Scientist: Which surface of the target does this antibody Fv cover?

Colleague: Mostly strands and adjoining loops, along with the N-terminus and a bit of helix. The target is a DUF1450 domain-containing protein from Enterococcus, and this surface mixes hydrophobic and acidic side chains.

Scientist: The target sequence is: MKPLIEFCEQNLSRQGNILLEDEELKEKADFLITSCLSMCELCGQKLFVMVEGEVIIADTTAELLEKVKSAIREWDEF

The starting antibody is: VH: QVQLVQSGAEVKKPGASVKVSCKASGYRFTNFAIHWVRQAPGQGLEWMGYIEPEKGDTKYNEKFKGKATMTSDTSASTAYMELSSLRSDDTAVYYCARGTGLNPSTFFYWGQGTTVTVSS VL: DIVMTQSPSTLSASVGDRVTITCKASQSIGNNYAWYQQKPGKAPKLLISDQYTFLSGVPSRFSGSGSGTEFTLTISSLQPDDFATYFCQQDYSDPLTFGQGTKLEIK

Predicted starting complex, target first:
């Protein structure tokens, strides 16, 4: 099965849809969007996703996208 | 890519033991617990417990304490479950399963199952 | 242990039907539940968790609702691929427990 990219819903709202619409990520990964409860203190300061237990953090959506693509390409090697 | 591949079917006599393996690939093995779930013929699913590979910590459903022993070999990315003192009512399919980072107790990945048959 | 009781045990339906399967917990579990699909000879497949709003690869015709002690899985327009057995699960407390299953059969 493809590796899973997990999003926090509130953090995703700050990211926009760029990662969900990226054709490389759609081909190589599955997406899960998790309901965020009142835990979003970190969400207010950074963008993040989780890829198979690894947290990936960025200041911008463009940076996050590139970090996630790099992680997914390394996942292809496992 | 992400896979849990289990050992093959086993036929055992009462009183024997069996060790089922679950080899993980496509992710960092120590990031997730491996859960074990059984399904007796024609019946539902029963959670047996888990092992956390990083430290070897386990949690067992009380029903299976003394019956099941869960271990792992991090260098082989493999979890094991041993069933001891087998009885006919231990006949079942045994699955290994894994959650997600944000939802660790909802099983997104499953092994193909290992059929264990206990008969005289 | 929290007992999860599904109804009905068997459901016969036709392609295109709207189907609802119910799961009742023996105590309140809040929103801590999941639904799985299982086909003969295969491992269960996760369909729904109340903890997430979207999962890739699950058709939009599947939806879950409920909280506390009663939960439903709804298939809005049944397709041939949907004939399977469905299990609910609670992940509120250990031991994790599953419903006894609902077999969805073609009529």
């Amino acid at each position: 099965m493809k590796p899973l990219i997990e999003f926090c819903e509130q953090n995703l709202s700050r990211q926009g849809n760029i990662l969900l619409e990226d054709e490389e990520l759609k081909e190589k990964a599955d997406f899960l969007i998790t309901s965020c409860l009142s835990m979003c203190e970190l969400c207010g300061q950074k963008l993040f996703v989780m890829v198979e237990g690894e947290v990936i953090i960025a200041d911008t959506t463009a940076e996050l996208l590139e970090k996630v693509k790099s992680a997914i390409r390394e996942w292809d090697e496992f | 890519q992400v896979q849990l591949v289990q050992s093959g079917a086993e036929v055992k006599k009462p009183g024997a033991s069996v060790k089922v393996s679950c080899k993980a690939s496509g992710y960092r093995f120590t990031n997730f617990a491996i859960h074990w779930v059984r399904q007796a013929p024609g019946q539902g699913l029963e959670w047996m417990g888990y092992i956390e590979p990083e430290k070897g910590d386990t949690k067992y459903n009380e029903k299976f304490k003394g019956k099941a022993t869960m271990t792992s070999d991090t260098s082989a990315s493999t979890a094991y479950m041993e069933l001891s003192s087998l009885r006919s009512d231990d006949t079942a399919v045994y699955y290994c399963a894994r959650g997600t980072g944000l939802n660790p107790s909802t099983f997104f990945y499953w092994g193909q199952g290992t059929t264990v048959t206990v008969s005289s | 242990d929290i007992v999860m009781t599904q109804s009905p045990s068997t459901l016969s339906a036709s392609v295109g039907d709207r189907v609802t399967i119910t799961c009742k917990a023996s105590q309140s579990i809040g929103n801590n539940y999941a639904w799985y699909q299982q086909k003969p000879g295969k491992a269960p497949k996760l369909l729904i968790s109340d903890q997430y709003t979207f999962l890739s690869g699950v058709p939009s015709r599947f939806s879950g609702s409920g909280s506390g002690t009663e939960f439903t899985l709804t298939i809005s327009s049944l397709q041939p691929d949907d004939f399977a057995t469905y299990f609910c699960q609670q992940d509120y407390s250990d031991p994790l427990t599953f419903g006894q299953g609902t077999k969805l059969e073609i009529k």

Colleague: Numbering runs sequentially along each chain, without an antibody scheme. All structures and binding effects here are computed predictions, not laboratory measurements.

Scientist: Take each variant against the best so far, the parent sequence. What does heavy-chain G101Y with light-chain Q51N+T53S do?

Colleague: The old residues make backbone hydrogen bonds to target Glu6, Ser35 and Ile33, respectively. The variant outperforms in silico and becomes the parent sequence. Heavy-chain Tyr101 keeps its bond and covers target Met50 and Gly53; light-chain Ser53 keeps its bond, while Asn51 only grazes the target. The added ring plausibly helps, but no substitution is isolated.

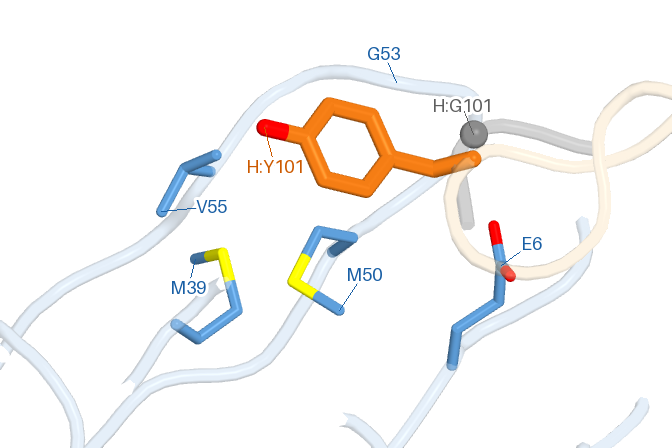
Heavy-chain G101Y by target Glu6, Met50 and Gly53, with the old side chain gray, the new orange and target residues blue. Here and below, any dashes link polar atoms that lie close in one sampled model; the text counts only contacts that most of the models share.

Scientist: What about heavy-chain Y101R+F108Y?

Colleague: Tyr101 lies against target Met50 and Gly53, and Phe108 against Met1 and Leu4. The pair is predicted to be neutral, so the parent sequence stays. Arg101 adds a hydrogen bond to the target's Gly53 backbone and Tyr108 one to Asp30, with no net benefit.

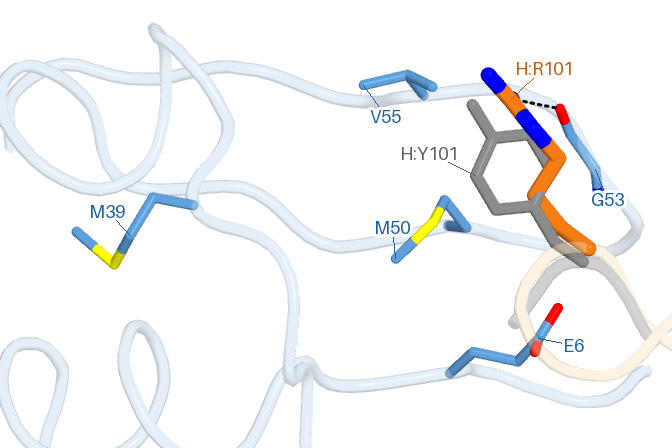
Heavy-chain Y101R by target Glu6, Met50 and Gly53.

Scientist: And heavy-chain F108Y alone?

Colleague: Phe108, in CDR-H3, rests on target Met1 and Leu4. This is a predicted gain and is carried forward. Tyrosine preserves that packing while its hydroxyl reaches target Asp30, the likely source of the benefit. That suggests heavy-chain Arg101 cancels the gain in the previous variant.

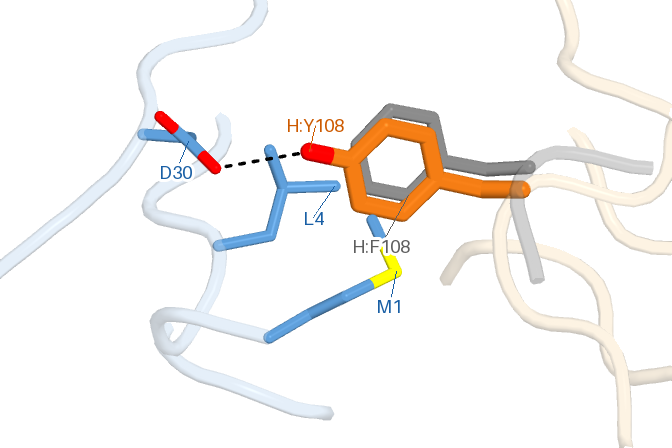
Heavy-chain F108Y by target Met1, Leu4 and Asp30.

Scientist: How does heavy-chain G26F+F32G fare, in CDR-H1?

Colleague: The Gly26 backbone bonds to target Trp75, and Phe32 covers target Glu52 and Gly53. The model sees little difference, and neither is kept. Phe26 leans on Trp75, Gly32 has no stable contact, and heavy-chain Asn31 loses its hydrogen bonds. The new packing may offset the losses.

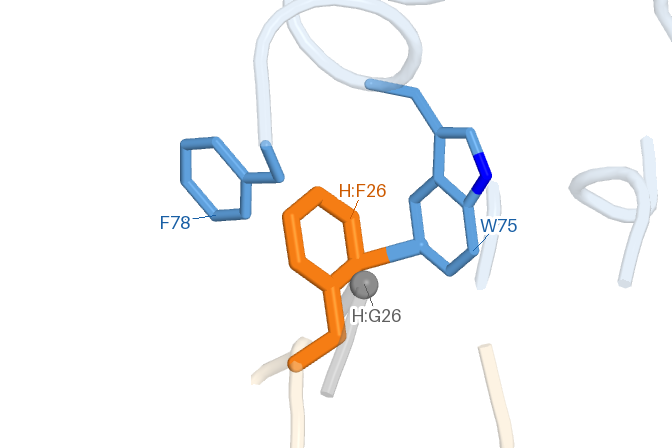
Heavy-chain G26F by target Trp75 and Phe78.

Scientist: What of heavy-chain R28K with light-chain S56V?

Colleague: Arg28 forms a salt bridge with target Glu54; Ser56 touches target Asp30 and bonds to the Phe31 backbone. The variant underperforms in silico. Lys28 hardly reaches Glu54, and although Val56 retains the backbone pairing, light-chain Ser53 loses its bonds to target Ile33. Either substitution could be responsible, but keeping a charge evidently need not keep a salt bridge.

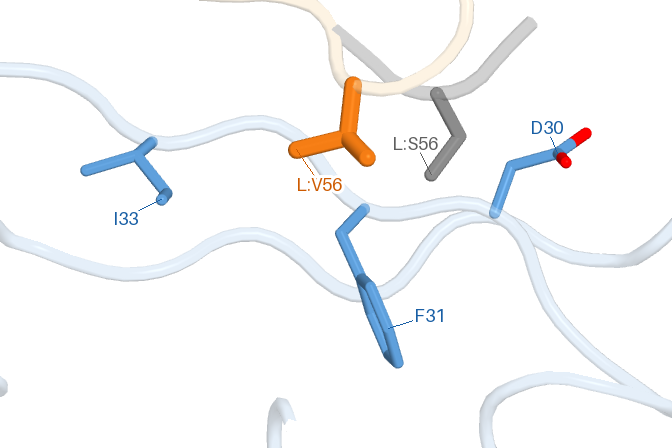
Light-chain S56V by target Asp30, Phe31 and Ile33.

Scientist: And heavy-chain T100L+Y108V with light-chain S53Y?

Colleague: Thr100 bonds to target Glu6 and touches Leu4 and Leu32. Tyr108 engages target Met1, Leu4 and Asp30, and Ser53 bonds to target Ile33. The predicted loss is large. Leu100 still packs but has no hydroxyl for Glu6, while Val108 and Tyr53 make only glancing contact. Several lost hydrogen bonds and reduced packing probably add up.

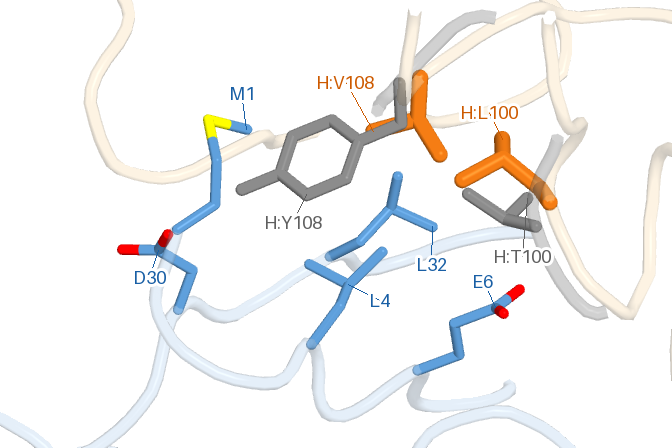
Heavy-chain T100L+Y108V by target Met1, Leu4, Glu6, Asp30 and Leu32.

Scientist: What happens with heavy-chain Y27R?

Colleague: Tyr27 sits against target Glu52. Its replacement is predicted to be deleterious. Arginine settles on target Trp75 and Phe78 instead of pairing with the acid, and heavy-chain Asn31 loses its hydrogen bonds. The ring may help position CDR-H1.

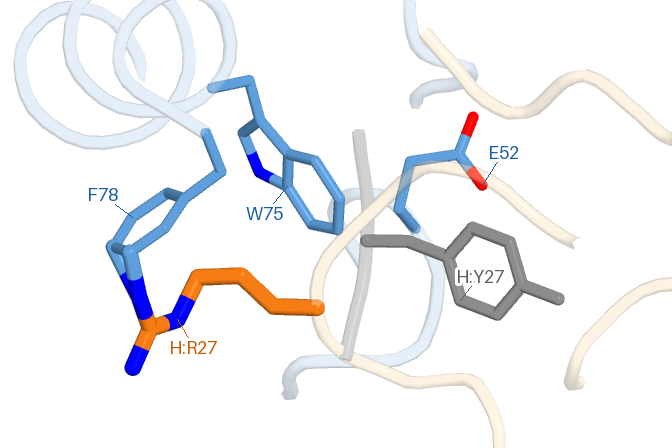
Heavy-chain Y27R by target Glu52, Trp75 and Phe78.

Scientist: And light-chain Y52I, in CDR-L2?

Colleague: Tyr52 contacts target Leu32. The prediction is essentially unchanged, so tyrosine stays. Isoleucine meets the same leucine, suggesting that this contact needs no aromatic ring.

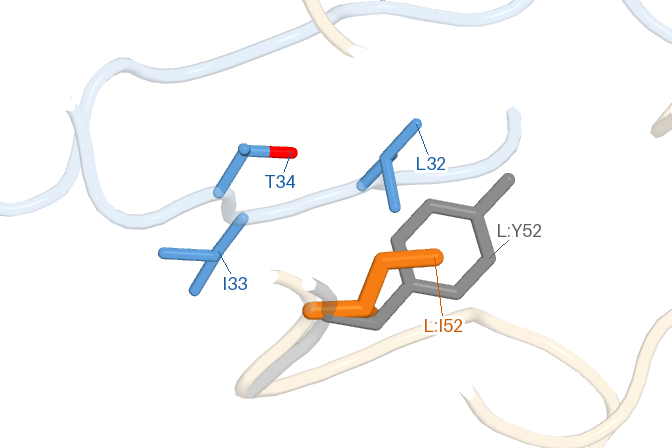
Light-chain Y52I by target Leu32, Ile33 and Thr34.

Scientist: What about light-chain S53D, next door?

Colleague: Ser53 bonds to the backbone of target Ile33. The substitution is neutral in silico and is not retained. Aspartate keeps the backbone pairing and bonds to target Ser35, but sits near target Glu9, where repulsion may cancel the benefit.

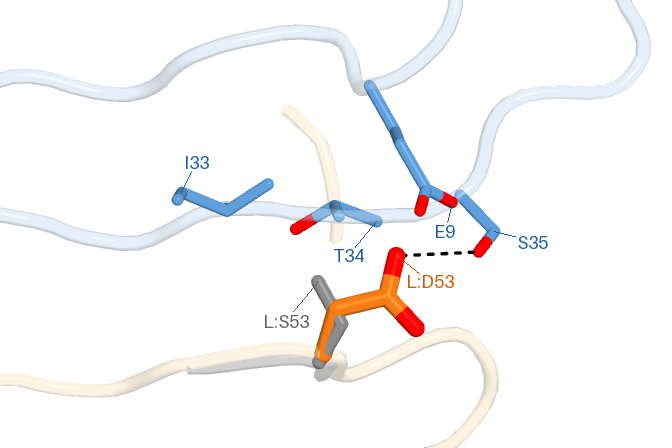
Light-chain S53D by target Glu9, Ile33 and Ser35.

Scientist: How about heavy-chain T100S+L102H with light-chain Y52F?

Colleague: Thr100 engages target Leu4, Glu6 and Leu32. Leu102 covers target Thr34 and Met50 and bonds to Glu6 through its backbone, while Tyr52 touches target Leu32. This variant is less likely to bind, by the model. Ser100 scarcely makes contact, His102 gains a Glu6 bond but leaves Met50, and Phe52 touches Leu32 and Thr34. Reduced hydrophobic packing in CDR-H3 is a plausible cause.

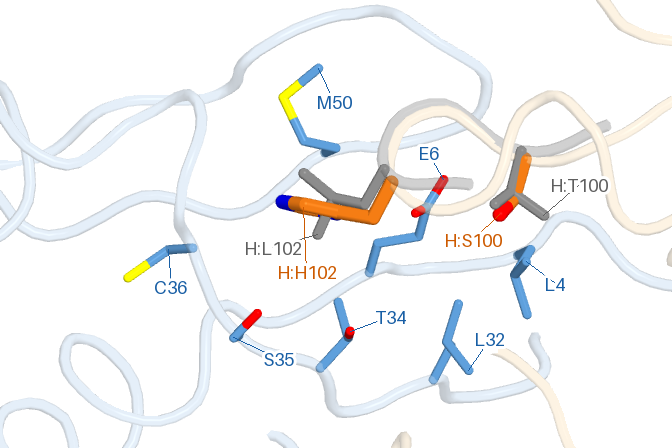
Heavy-chain T100S+L102H by target Leu4, Glu6, Thr34 and Met50.

Scientist: And heavy-chain N31K+Y101F+L102H?

Colleague: Asn31 bonds to target Glu54 and the Glu52 backbone. Tyr101 covers target Met50, Gly53 and Val55, and Leu102 covers target Thr34 and Met50. The combination underperforms in silico. Lys31 loses those bonds, Phe101 packs against Met50 alone, and the His102 side chain bonds to target Glu6 as heavy-chain Thr100 lets go. Histidine might compete for that acid, though its effect is not isolated.

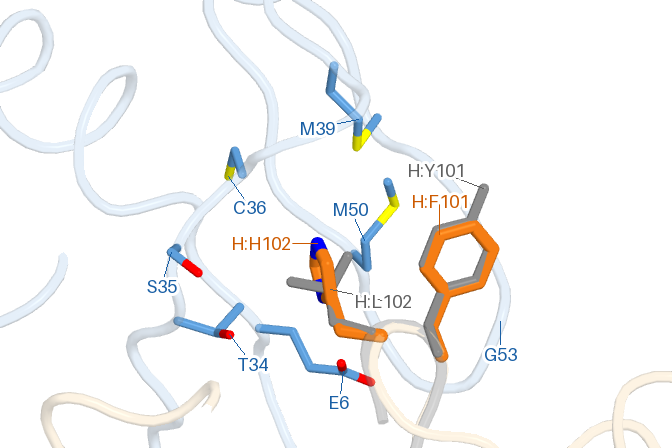
Heavy-chain Y101F+L102H by target Glu6, Thr34, Met50 and Gly53.

Scientist: What does heavy-chain F32Y do?

Colleague: Phe32 lies on target Glu52 and Gly53. Adding the hydroxyl is predicted to be strongly deleterious. Tyr32 bonds to the backbone of both, but heavy-chain Asn31 loses its bonds and heavy-chain Tyr27 leaves Glu52. Accommodating the hydroxyl may disturb the loop. Those Asn31 bonds also vanish in the neutral G26F+F32G variant, so they cannot be the whole explanation.

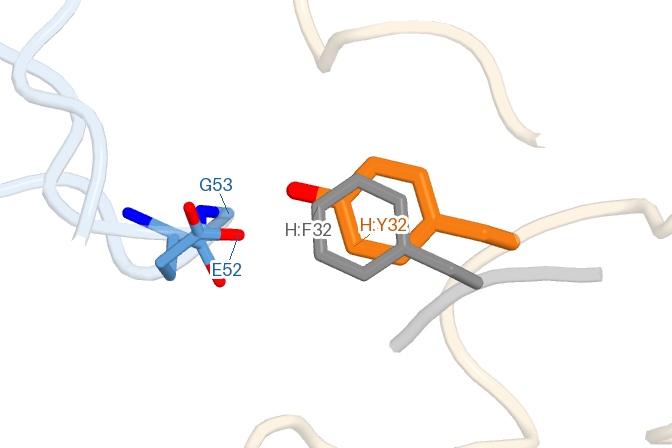
Heavy-chain F32Y by target Glu52 and Gly53.

Scientist: And heavy-chain Y108A?

Colleague: Tyr108 covers target Met1 and Leu4 and bonds to Asp30. Alanine brings a large predicted loss. It makes no lasting contact, and heavy-chain Tyr109 loses its bond to target Lys2 and its packing against Glu52. The ring at 108 seems both to fill this patch and to support its neighbor.

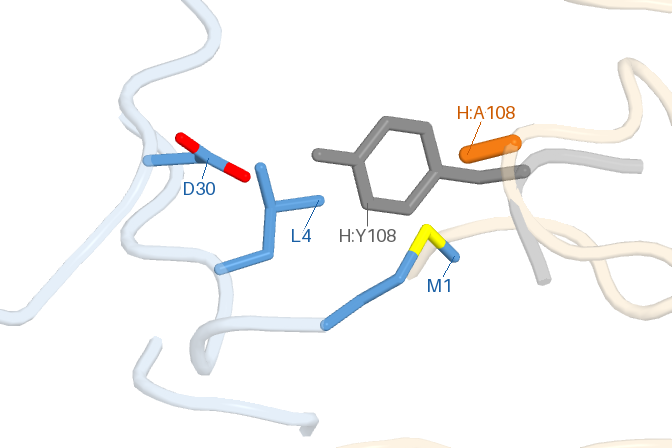
Heavy-chain Y108A by target Met1, Leu4 and Asp30.

Scientist: What about light-chain Y52H?

Colleague: Tyr52 rests on target Leu32. The variant is more likely to bind, by the model, and becomes the parent sequence. His52 touches target Leu32 and Thr34, while light-chain Ser53 loses a bond to target Ile33. A smaller polar ring may suit this spot, but tyrosine and phenylalanine also reach Thr34 in other variants, so the contacts leave the gain unexplained.

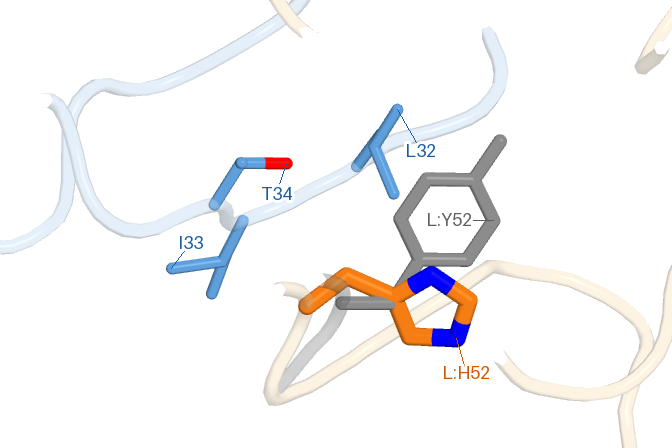
Light-chain Y52H by target Leu32, Ile33 and Thr34.

Scientist: And heavy-chain Y109V with light-chain Y33L?

Colleague: Tyr109 touches target Met1 and bonds to Glu52; Tyr33, in CDR-L1, has no stable target contact. The pair is predicted to be beneficial, and both are kept. Val109 retains only Met1, and Leu33 stays off the target. Light-chain Asp50 now bonds to target Ser35 in place of light-chain Asn51, and heavy-chain Val2 packs against Met1. The interface may settle differently, but neither substitution can be credited alone.

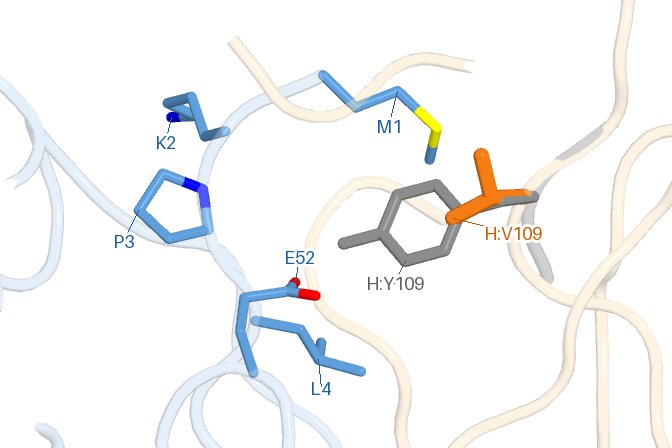
Heavy-chain Y109V by target Met1, Lys2 and Glu52.

Scientist: How does heavy-chain L102I fare?

Colleague: Leu102 contacts target Glu6, Thr34 and Met50. The model rates the two about equally, so leucine remains. Isoleucine preserves those contacts and adds target Cys36, suggesting that either hydrophobic shape fits.

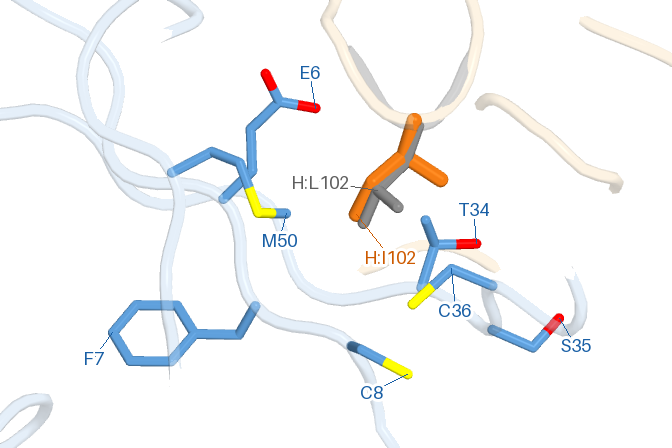
Heavy-chain L102I by target Glu6, Thr34, Cys36 and Met50.

Scientist: What of heavy-chain F32H+R98M with light-chain S53Q?

Colleague: Phe32 covers target Glu52 and Gly53, Arg98 forms a salt bridge with Glu52, and Ser53 now only brushes target Leu32 through Thr34. The variant underperforms severely in silico. The model cannot place the antibody reliably, so there are no new contacts to interpret. Removing both a ring and a countercharge from Glu52 is a possible cause.

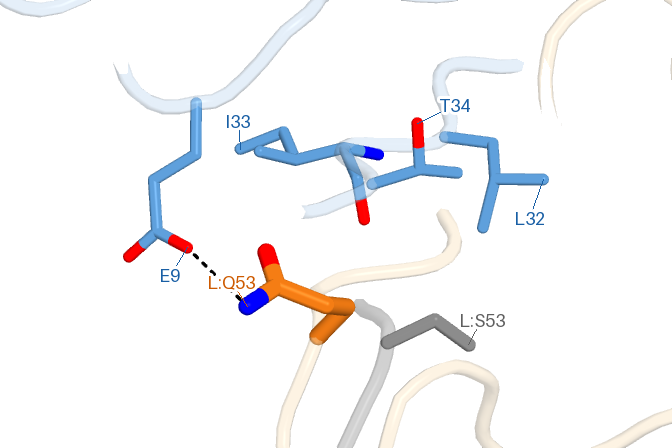
Light-chain S53Q with target Glu9, Leu32, Ile33 and Thr34.

Scientist: And heavy-chain F32R?

Colleague: Phe32 again starts on target Glu52 and Gly53. The result is a predicted loss. Arginine finds no stable partner despite the nearby acid, and heavy-chain Asn31 loses its bond to the Glu52 backbone. A flexible, charged side chain seems a poor substitute for the ring's packing.

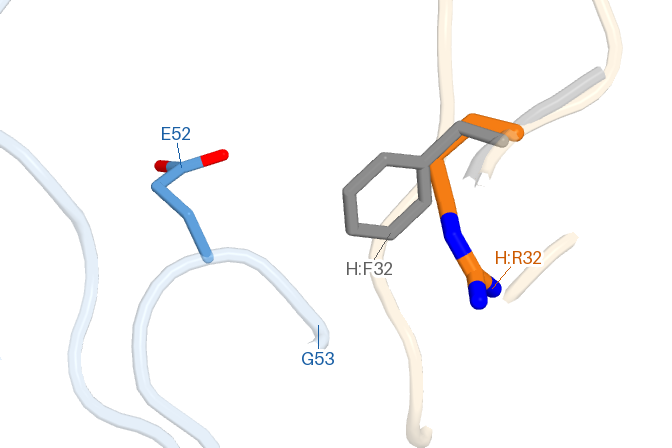
Heavy-chain F32R by target Glu52 and Gly53.

Scientist: Which variant ranks highest overall?

Colleague: The one combining heavy-chain G101Y+F108Y+Y109V with light-chain Y33L+Q51N+Y52H+T53S. It far outperforms the start in silico, with a confidently predicted interface.

Its sequence is: VH: QVQLVQSGAEVKKPGASVKVSCKASGYRFTNFAIHWVRQAPGQGLEWMGYIEPEKGDTKYNEKFKGKATMTSDTSASTAYMELSSLRSDDTAVYYCARGTYLNPSTFYVWGQGTTVTVSS VL: DIVMTQSPSTLSASVGDRVTITCKASQSIGNNLAWYQQKPGKAPKLLISDNHSFLSGVPSRFSGSGSGTEFTLTISSLQPDDFATYFCQQDYSDPLTFGQGTKLEIK

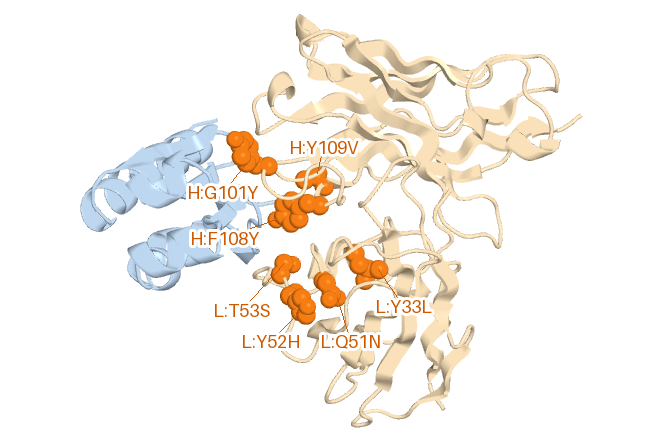
The final complex, with the target pale blue, the binder pale orange and side chains that differ from the start as orange spheres.

Scientist: So what does this target want from a binder?

Colleague: In heavy-chain CDR-H3, the predictions favor Tyr108, which covers target Met1 and Leu4 while bonding to Asp30. They also favor heavy-chain Thr100 bonded to target Glu6, Tyr101 over target Met50, and leucine or isoleucine at 102, though the evidence for 100 and 101 comes from combined substitutions. Valine serves at heavy-chain 109, at least alongside light-chain Leu33.

Around target Glu52 and Glu54, the favored arrangement keeps heavy-chain Arg98 and Arg28 for salt bridges, Asn31 for hydrogen bonds, and Tyr27 and Phe32 for packing. In the light chain, it has histidine at 52, with the backbones of Phe54 and Ser56 paired to target Ile33 and Phe31.

The predictions argue against small side chains at heavy-chain 108, tyrosine or arginine at heavy-chain 32, and arginine at heavy-chain 27. Even on this acidic surface, they favor preserving existing packing over simply adding positive charge or hydrogen bonds.